Engineer: The binder covers a surface of a SnoaL-like domain-containing protein where a helix, strands and loops present aromatic side chains among several arginines.

The target sequence is: MDPLERLLAERACERLIIDFVHRLDLGEPGSVAELFTEDGVWEWPPPGGDGRRAEGREALRTYFGSRPADRLSRRVMSNILVTVTSPDTATATSYFTTYRVDGHEGDGQGPVPPGPPVQVGQYEDEFRRSAEGTWLAAGGARRRGSFGGPTPVVRAGTS

The starting design, a 65-residue minibinder, is: SKELEQELKAISFYFIDEAEDIFEENGGRGKITEDDWRKMFKDPAFQKLFAAFLKKIAEVIKKYQ

The predicted pose of the binder on its target:
Amino acid sequence: MDPLERLLAERACERLIIDFVHRLDLGEPGSVAELFTEDGVWEWPPPGGDGRRAEGREALRTYFGSRPADRLSRRVMSNILVTVTSPDTATATSYFTTYRVDGHEGDGQGPVPPGPPVQVGQYEDEFRRSAEGTWLAAGGARRRGSFGGPTPVVRAGTS
Amino acid sequence: SKELEQELKAISFYFIDEAEDIFEENGGRGKITEDDWRKMFKDPAFQKLFAAFLKKIAEVIKKYQ
């Protein structure tokens, strides 16, 4: 594969990952379905998940669109590693760190101060390039049981 | 209908995923047991999630009447 073509594929897939969290946090959450292929899948694989699969753009639109309107979140993506596996396929692993406030009471006073992160986890994604040359997500997965947020360190017998 | 079933399934998946988030945020690990569910029904965050879930279910059912 031509090195420039590979680099462009990597950047296109990385952009999809970033666009996904922008839509969740700043836009209409159900619109993330548009970043997927028509047969796109979101899943919760074992271990940690029970193997549930939401399949197709309409299922994805409904699942992600169920997010409450009064939730403020900032999902910070890090350690984004895209691997191009063929001219038309790629995979990625990325970490997410979520800061979230539910039931925001704002009346235009300004941003709510962030608390500690509520979650640290990872996504595993699959991408496919269409015949028109457009990269889309063919699958995404959320892993459970790897991270849940910082585990408190309890020290016995403080004097 | 097939469309109704698909939407109810998707809403249910969202509810389950969020319930698991609350469980883990409360220090839970592994599968949610019957006792864990009882405890979660006393949690205000879960109560809010459950109320929103019921409202969303009703809205979807109404859409297909």

Analyst: Binder helix 1 lies against target W44, T62 and Y63 and pairs its acidic residues with those arginines, while helix 3 reaches a target loop. All structures and binding effects here are computed, with no experimental test.

Engineer: Binder Y14, in helix 1, rests against target Y63, S66 and R67. Will the target be bound less tightly after Y14F?

Analyst: No, about equally tightly in the prediction. Phenylalanine keeps all three contacts, suggesting that the hydroxyl adds little here. The starting design remains the template, the best so far, on which each mutant is built.

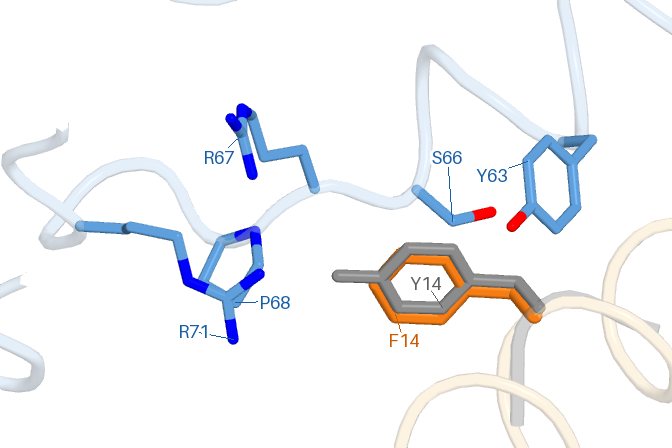
Y14F beside target Y63, S66 and R67, with the old side chain gray, the new one orange and target residues blue. In every panel, a dashed line is a polar contact in that particular model; the text counts only contacts that most of the models share.

Engineer: Binder K56, in helix 3, only grazes target S66. K56N: good idea or bad idea for binding?

Analyst: Neither, really. Predicted binding holds steady, and the edit is dropped. Asparagine also just brushes target S66, apparently exchanging one marginal contact for another.

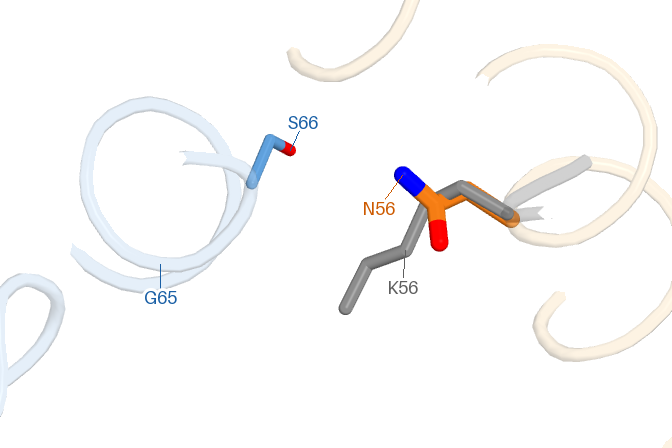
K56N near target G65 and S66.

Engineer: Binder Y14 touches target Y63, S66 and R67. In helix 3, K48 forms a salt bridge with target D70, and A52 has no stable contact. In which direction do Y14F, K48R and A52N together push binding?

Analyst: Upward, by prediction, so all three enter the template. F14 and R48 keep the old partners, and N52 lightly touches target S66 and P68. Binder K56 now settles against S66, and binder F13 gains a backbone hydrogen bond to target R52. Y14F alone was neutral, which hints at helix 3, but no single edit can take the credit.

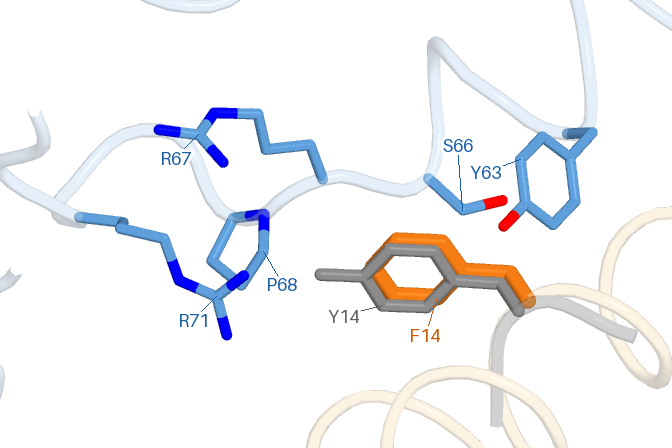
Y14F with target Y63, S66, R67 and P68.

Engineer: With binder K56 now resting on target S66, will the target be bound less tightly after K56N?

Analyst: No, more tightly in the model, and N56 joins the template. It hydrogen-bonds to the backbone of target S66, while binder N52 settles onto target P68. The same edit made little difference earlier, so the three intervening edits probably position helix 3 where a short amide can reach that backbone.

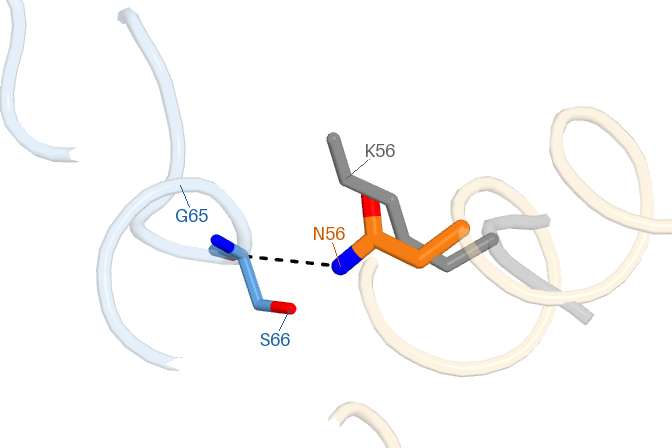
K56N near target G65 and S66.

Engineer: Binder F14 lies against target Y63, S66, R67 and P68. Is F14P a good or bad idea for binding?

Analyst: A bad idea; predicted binding drops sharply, and F14 stays. The mutant cannot be placed reliably on the target. Proline removes the aromatic ring and lacks a backbone NH, so it probably disrupts helix 1 as well.

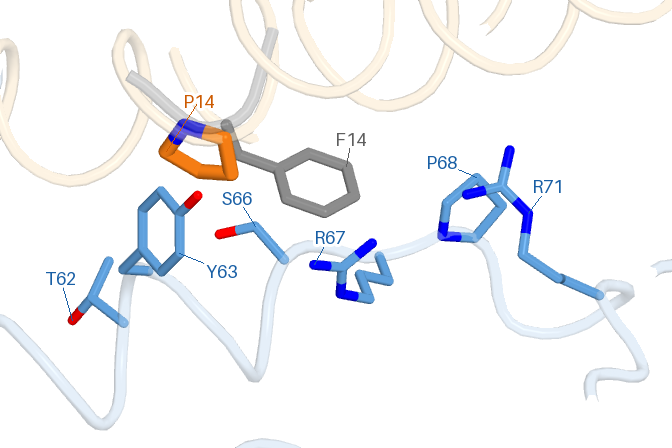
F14P with target Y63, S66, R67 and P68.

Engineer: Binder E7, early in helix 1, touches and hydrogen-bonds to target T62. In which direction does E7A push binding?

Analyst: Nowhere; the estimate stays about level, and the template keeps E7. Alanine hardly reaches T62, so that hydrogen bond seems to be worth little, perhaps because water can replace it.

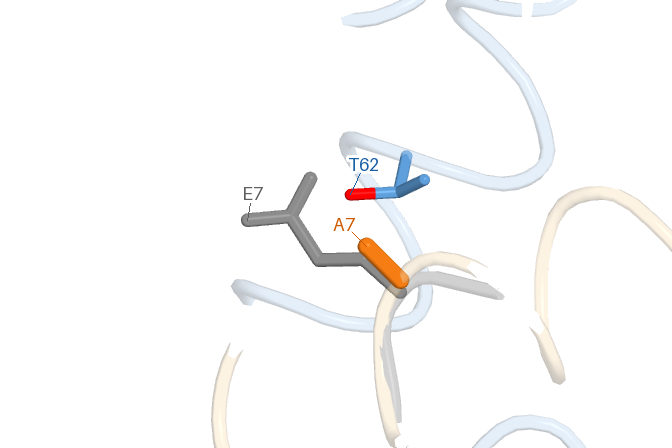
E7A beside target T62.

Engineer: Binder N52 hydrogen-bonds to the backbone of target S66 and leans on P68. Will the target be bound less tightly after N52T?

Analyst: Yes, less tightly, as modelled, so N52 stays. Threonine still meets P68 but loses the hydrogen bond, and binder N56 loses its packing against S66. The shorter, branched side chain probably cannot place its hydroxyl where the amide reached.

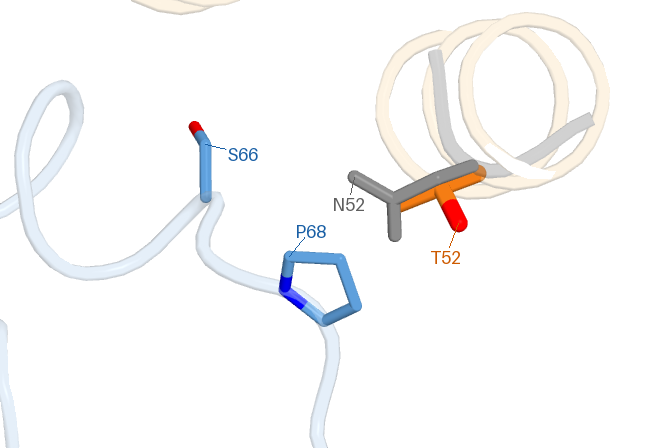
N52T beside target S66 and P68.

Engineer: Binder E20, in helix 1, forms salt bridges with target R52 and R144. E20D: good idea or bad?

Analyst: Neither. Computed binding holds about steady, and E20 remains. Aspartate, one carbon shorter, loses both bridges but still touches R144. Those pairings appear dispensable, at least while the negative charge is kept.

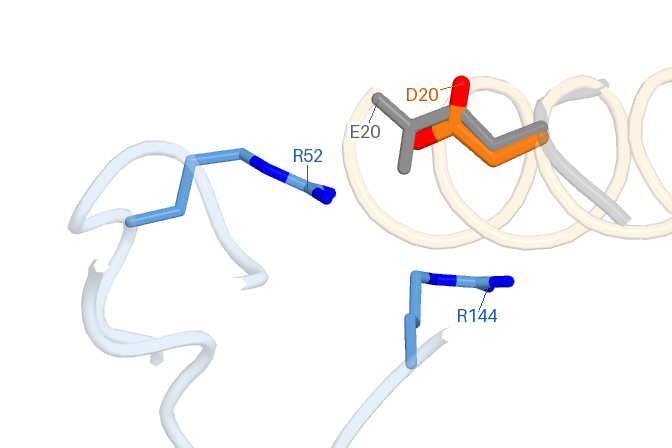
E20D with target R52 and R144.

Engineer: Back at binder N52, with its bond to the target S66 backbone and its contact with P68, which way does N52Y push binding?

Analyst: Downward, the model says, leaving the template unchanged. Tyrosine makes both contacts, but binder N56 loses its hydrogen bond to S66, and binder I11 and F14 lose touch with target T62 and P68, respectively. The bulky ring may shift the binder, so size seems to matter alongside hydrogen bonding.

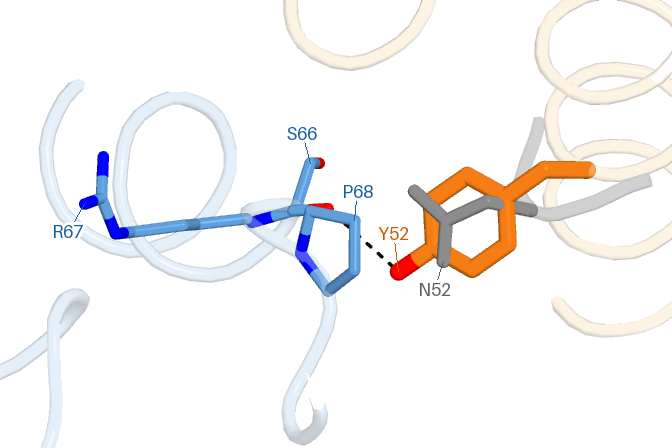
N52Y with target S66, R67 and P68.

Engineer: Binder A10, in helix 1, sits against target A59, T62 and Y63. Will the target be held less tightly after A10M?

Analyst: No, more tightly by prediction, and M10 enters the template. Methionine keeps those partners and also reaches target A54. Binder Q6 gains contact with target A59, although binder I11 loses T62 and binder F13 loses R53 and A54. The long, flexible side chain probably fills nonpolar space that alanine cannot.

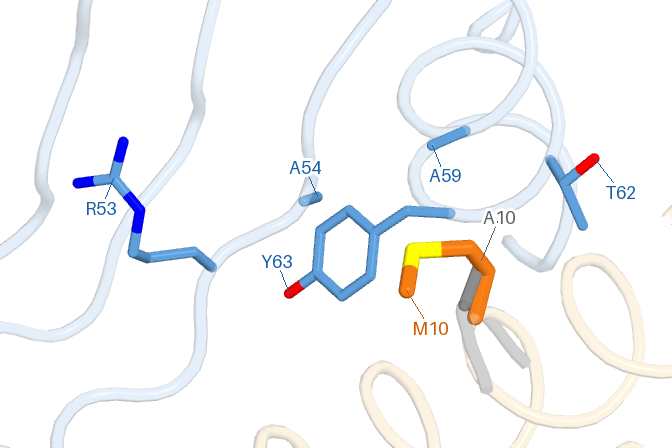
A10M among target A54, A59, T62 and Y63.

Engineer: The ring of binder F14 covers target Y63, S66, R67 and P68. Is F14Q a good or bad idea?

Analyst: A bad one; expected binding drops, so F14 is retained. Glutamine keeps the first three contacts but misses P68, and binder F13 comes off target W44. New salt bridges from binder D21 to target R100 and binder E25 to target R71 do not compensate. A flat ring likely fits this patch better than a flexible polar chain.

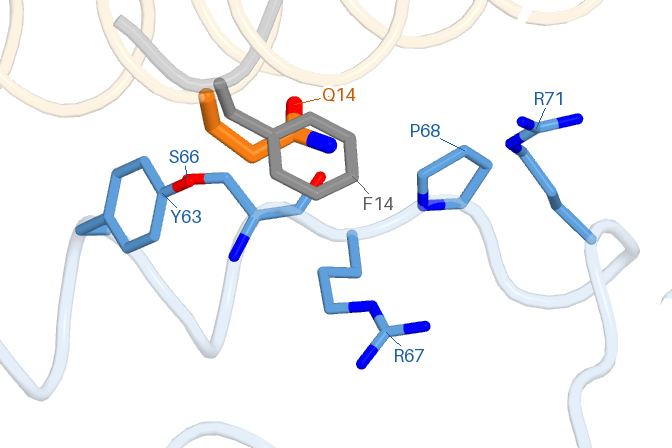
F14Q with target Y63, S66, R67 and P68.

Engineer: Binder M10 touches target A54, A59, T62 and Y63, and F14 touches target Y63 and S66 through P68. Binder D21 hydrogen-bonds to target Q119 and pairs with R142 and R144. In which direction do M10I, F14Y and D21E push binding?

Analyst: Downward in the prediction, and none is kept. I10 and Y14 retain their partners. E21 pairs with target R100 and R142 but loses R144 and the Q119 hydrogen bond, while binder D17 trades its bridge to target R142 for one to R52. The longer acid may disturb the charged network, though the three edits cannot be separated.

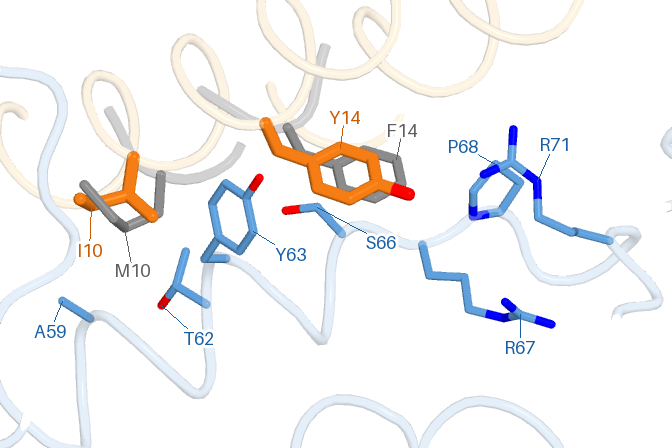
M10I and F14Y with target A59, T62, Y63, S66, R67 and P68.

Engineer: Binder R48 now lies against target loop residues D102 and G103. Will the target be bound less tightly after R48H?

Analyst: No, about equally tightly in the model, so R48 stays. Histidine keeps both contacts, touches target P68 and hydrogen-bonds to D70. Losses elsewhere, including the contact of binder F13 with target W44, may offset those gains.

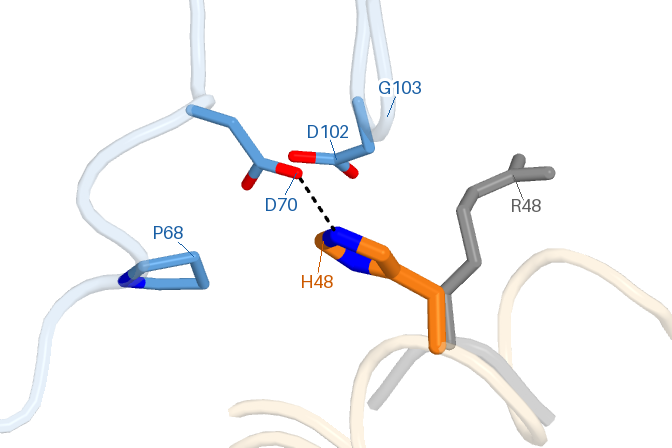
R48H with target P68, D70, D102 and G103.

Engineer: Binder F13, in helix 1, nestles against target W44, R52 and Y63, with a backbone hydrogen bond to R52. F13L: good idea or bad?

Analyst: Bad; modelled binding falls, and the template keeps F13. Leucine touches only Y63. Binder I16 also loses target R52, and binder D17 loses its hydrogen bond to target W44. The larger ring probably both fills this site and steadies its neighbours.

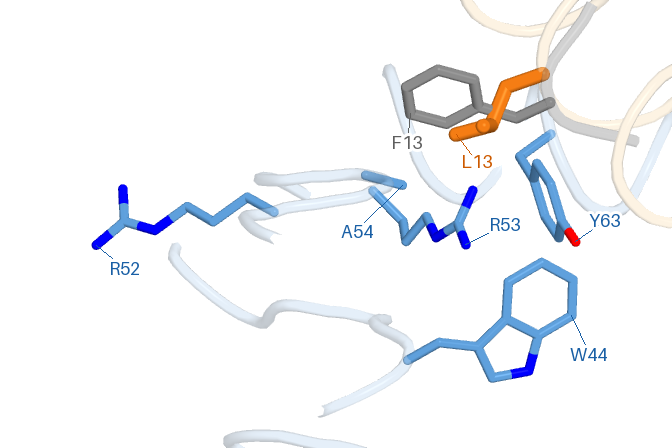
F13L among target W44, R52 and Y63.

Engineer: Binder F13 meets target W44, R52 and Y63, F14 meets target Y63 and S66 through P68, and I16 meets target R52. Which way do F13L, F14A and I16V push binding?

Analyst: Downward, as computed, and all three are dropped. Leucine keeps the three packing partners this time, but A14 reaches only Y63 and V16 scarcely touches R52. Shrinking three side chains likely loosens the fit, though their shares are unclear, and F13L was already unfavorable alone.

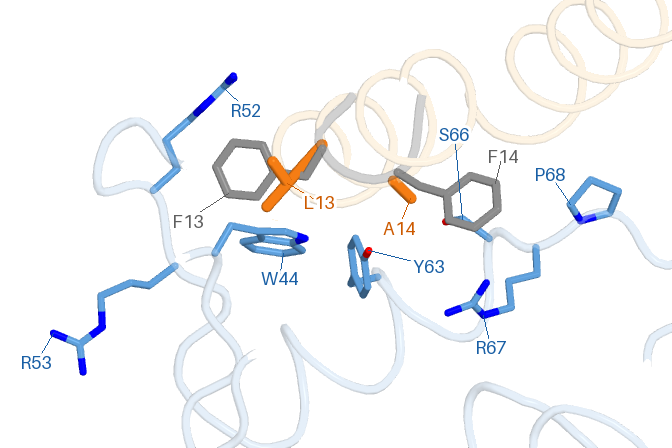
F13L and F14A with target W44, R52, Y63, S66, R67 and P68.

Engineer: Binder D17, in helix 1, hydrogen-bonds to target W44 and Y63, forms salt bridges with R142 and R144, and has a backbone hydrogen bond with R144. Will the target be bound less tightly after D17L?

Analyst: Yes, far less tightly by prediction, so D17 stays. Leucine touches W44 and Y63 but makes none of those polar bonds, and binder E20 loses its bridge to target R144. A hydrocarbon here probably leaves a cluster of donors and positive charges without a partner.

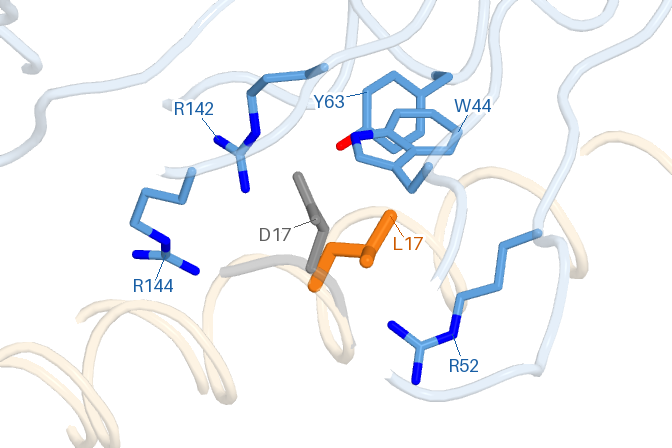
D17L among target W44, Y63, R142 and R144.

Engineer: Binder F13 contacts target W44, R52 and Y63, F14 contacts target Y63 and S66 through P68, and E24 rests on target R144. Are F13V, F14I and E24L together a good or bad idea?

Analyst: A bad idea; predicted binding drops steeply, and none is carried forward. V13 loses W44, I14 keeps only Y63, and L24 still touches R144. Binder D17 also loses its bridge to target R142. Replacing both rings with beta-branched side chains may harm packing and helix stability, but the lost charge at 24 could contribute too.

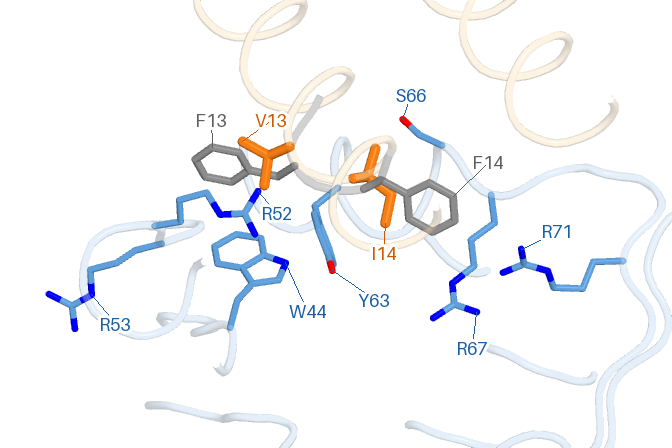
F13V and F14I with target W44, R52, Y63, S66 and R67.

Engineer: Which design comes out best overall?

Analyst: The template carrying A10M, Y14F, K48R, A52N and K56N. It is predicted to bind far better than the start, with a confidently modelled interface.

Its sequence is: SKELEQELKMISFFFIDEAEDIFEENGGRGKITEDDWRKMFKDPAFQRLFANFLKNIAEVIKKYQ

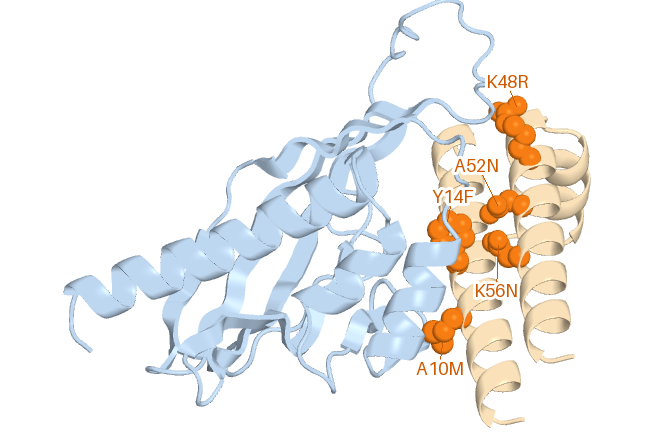
The whole final complex, with the target pale blue, the binder pale orange and side chains that differ from the start as orange spheres.

Engineer: What does this target want from a binder?

Analyst: The predictions favor a helix 1 with aspartate at 17, bonding to target W44, Y63, R142 and R144. Around it they favor aromatic rings at 13 and 14 against target Y63 and its surroundings, and methionine at 10 reaching target A54. Aspartate at 21 is the safer choice, although it was changed only in combination. On helix 3, they favor compact asparagines at 52 and 56, both bonding to the target S66 backbone, with N56 helping only once the earlier edits are present.

Binder positions 7, 20 and 48 tolerate the substitutions tried. The predictions argue against proline or glutamine at 14, a hydrophobic replacement at 17, smaller aliphatic side chains in place of the rings, and a residue at 52 that is too short to bond or too bulky to fit.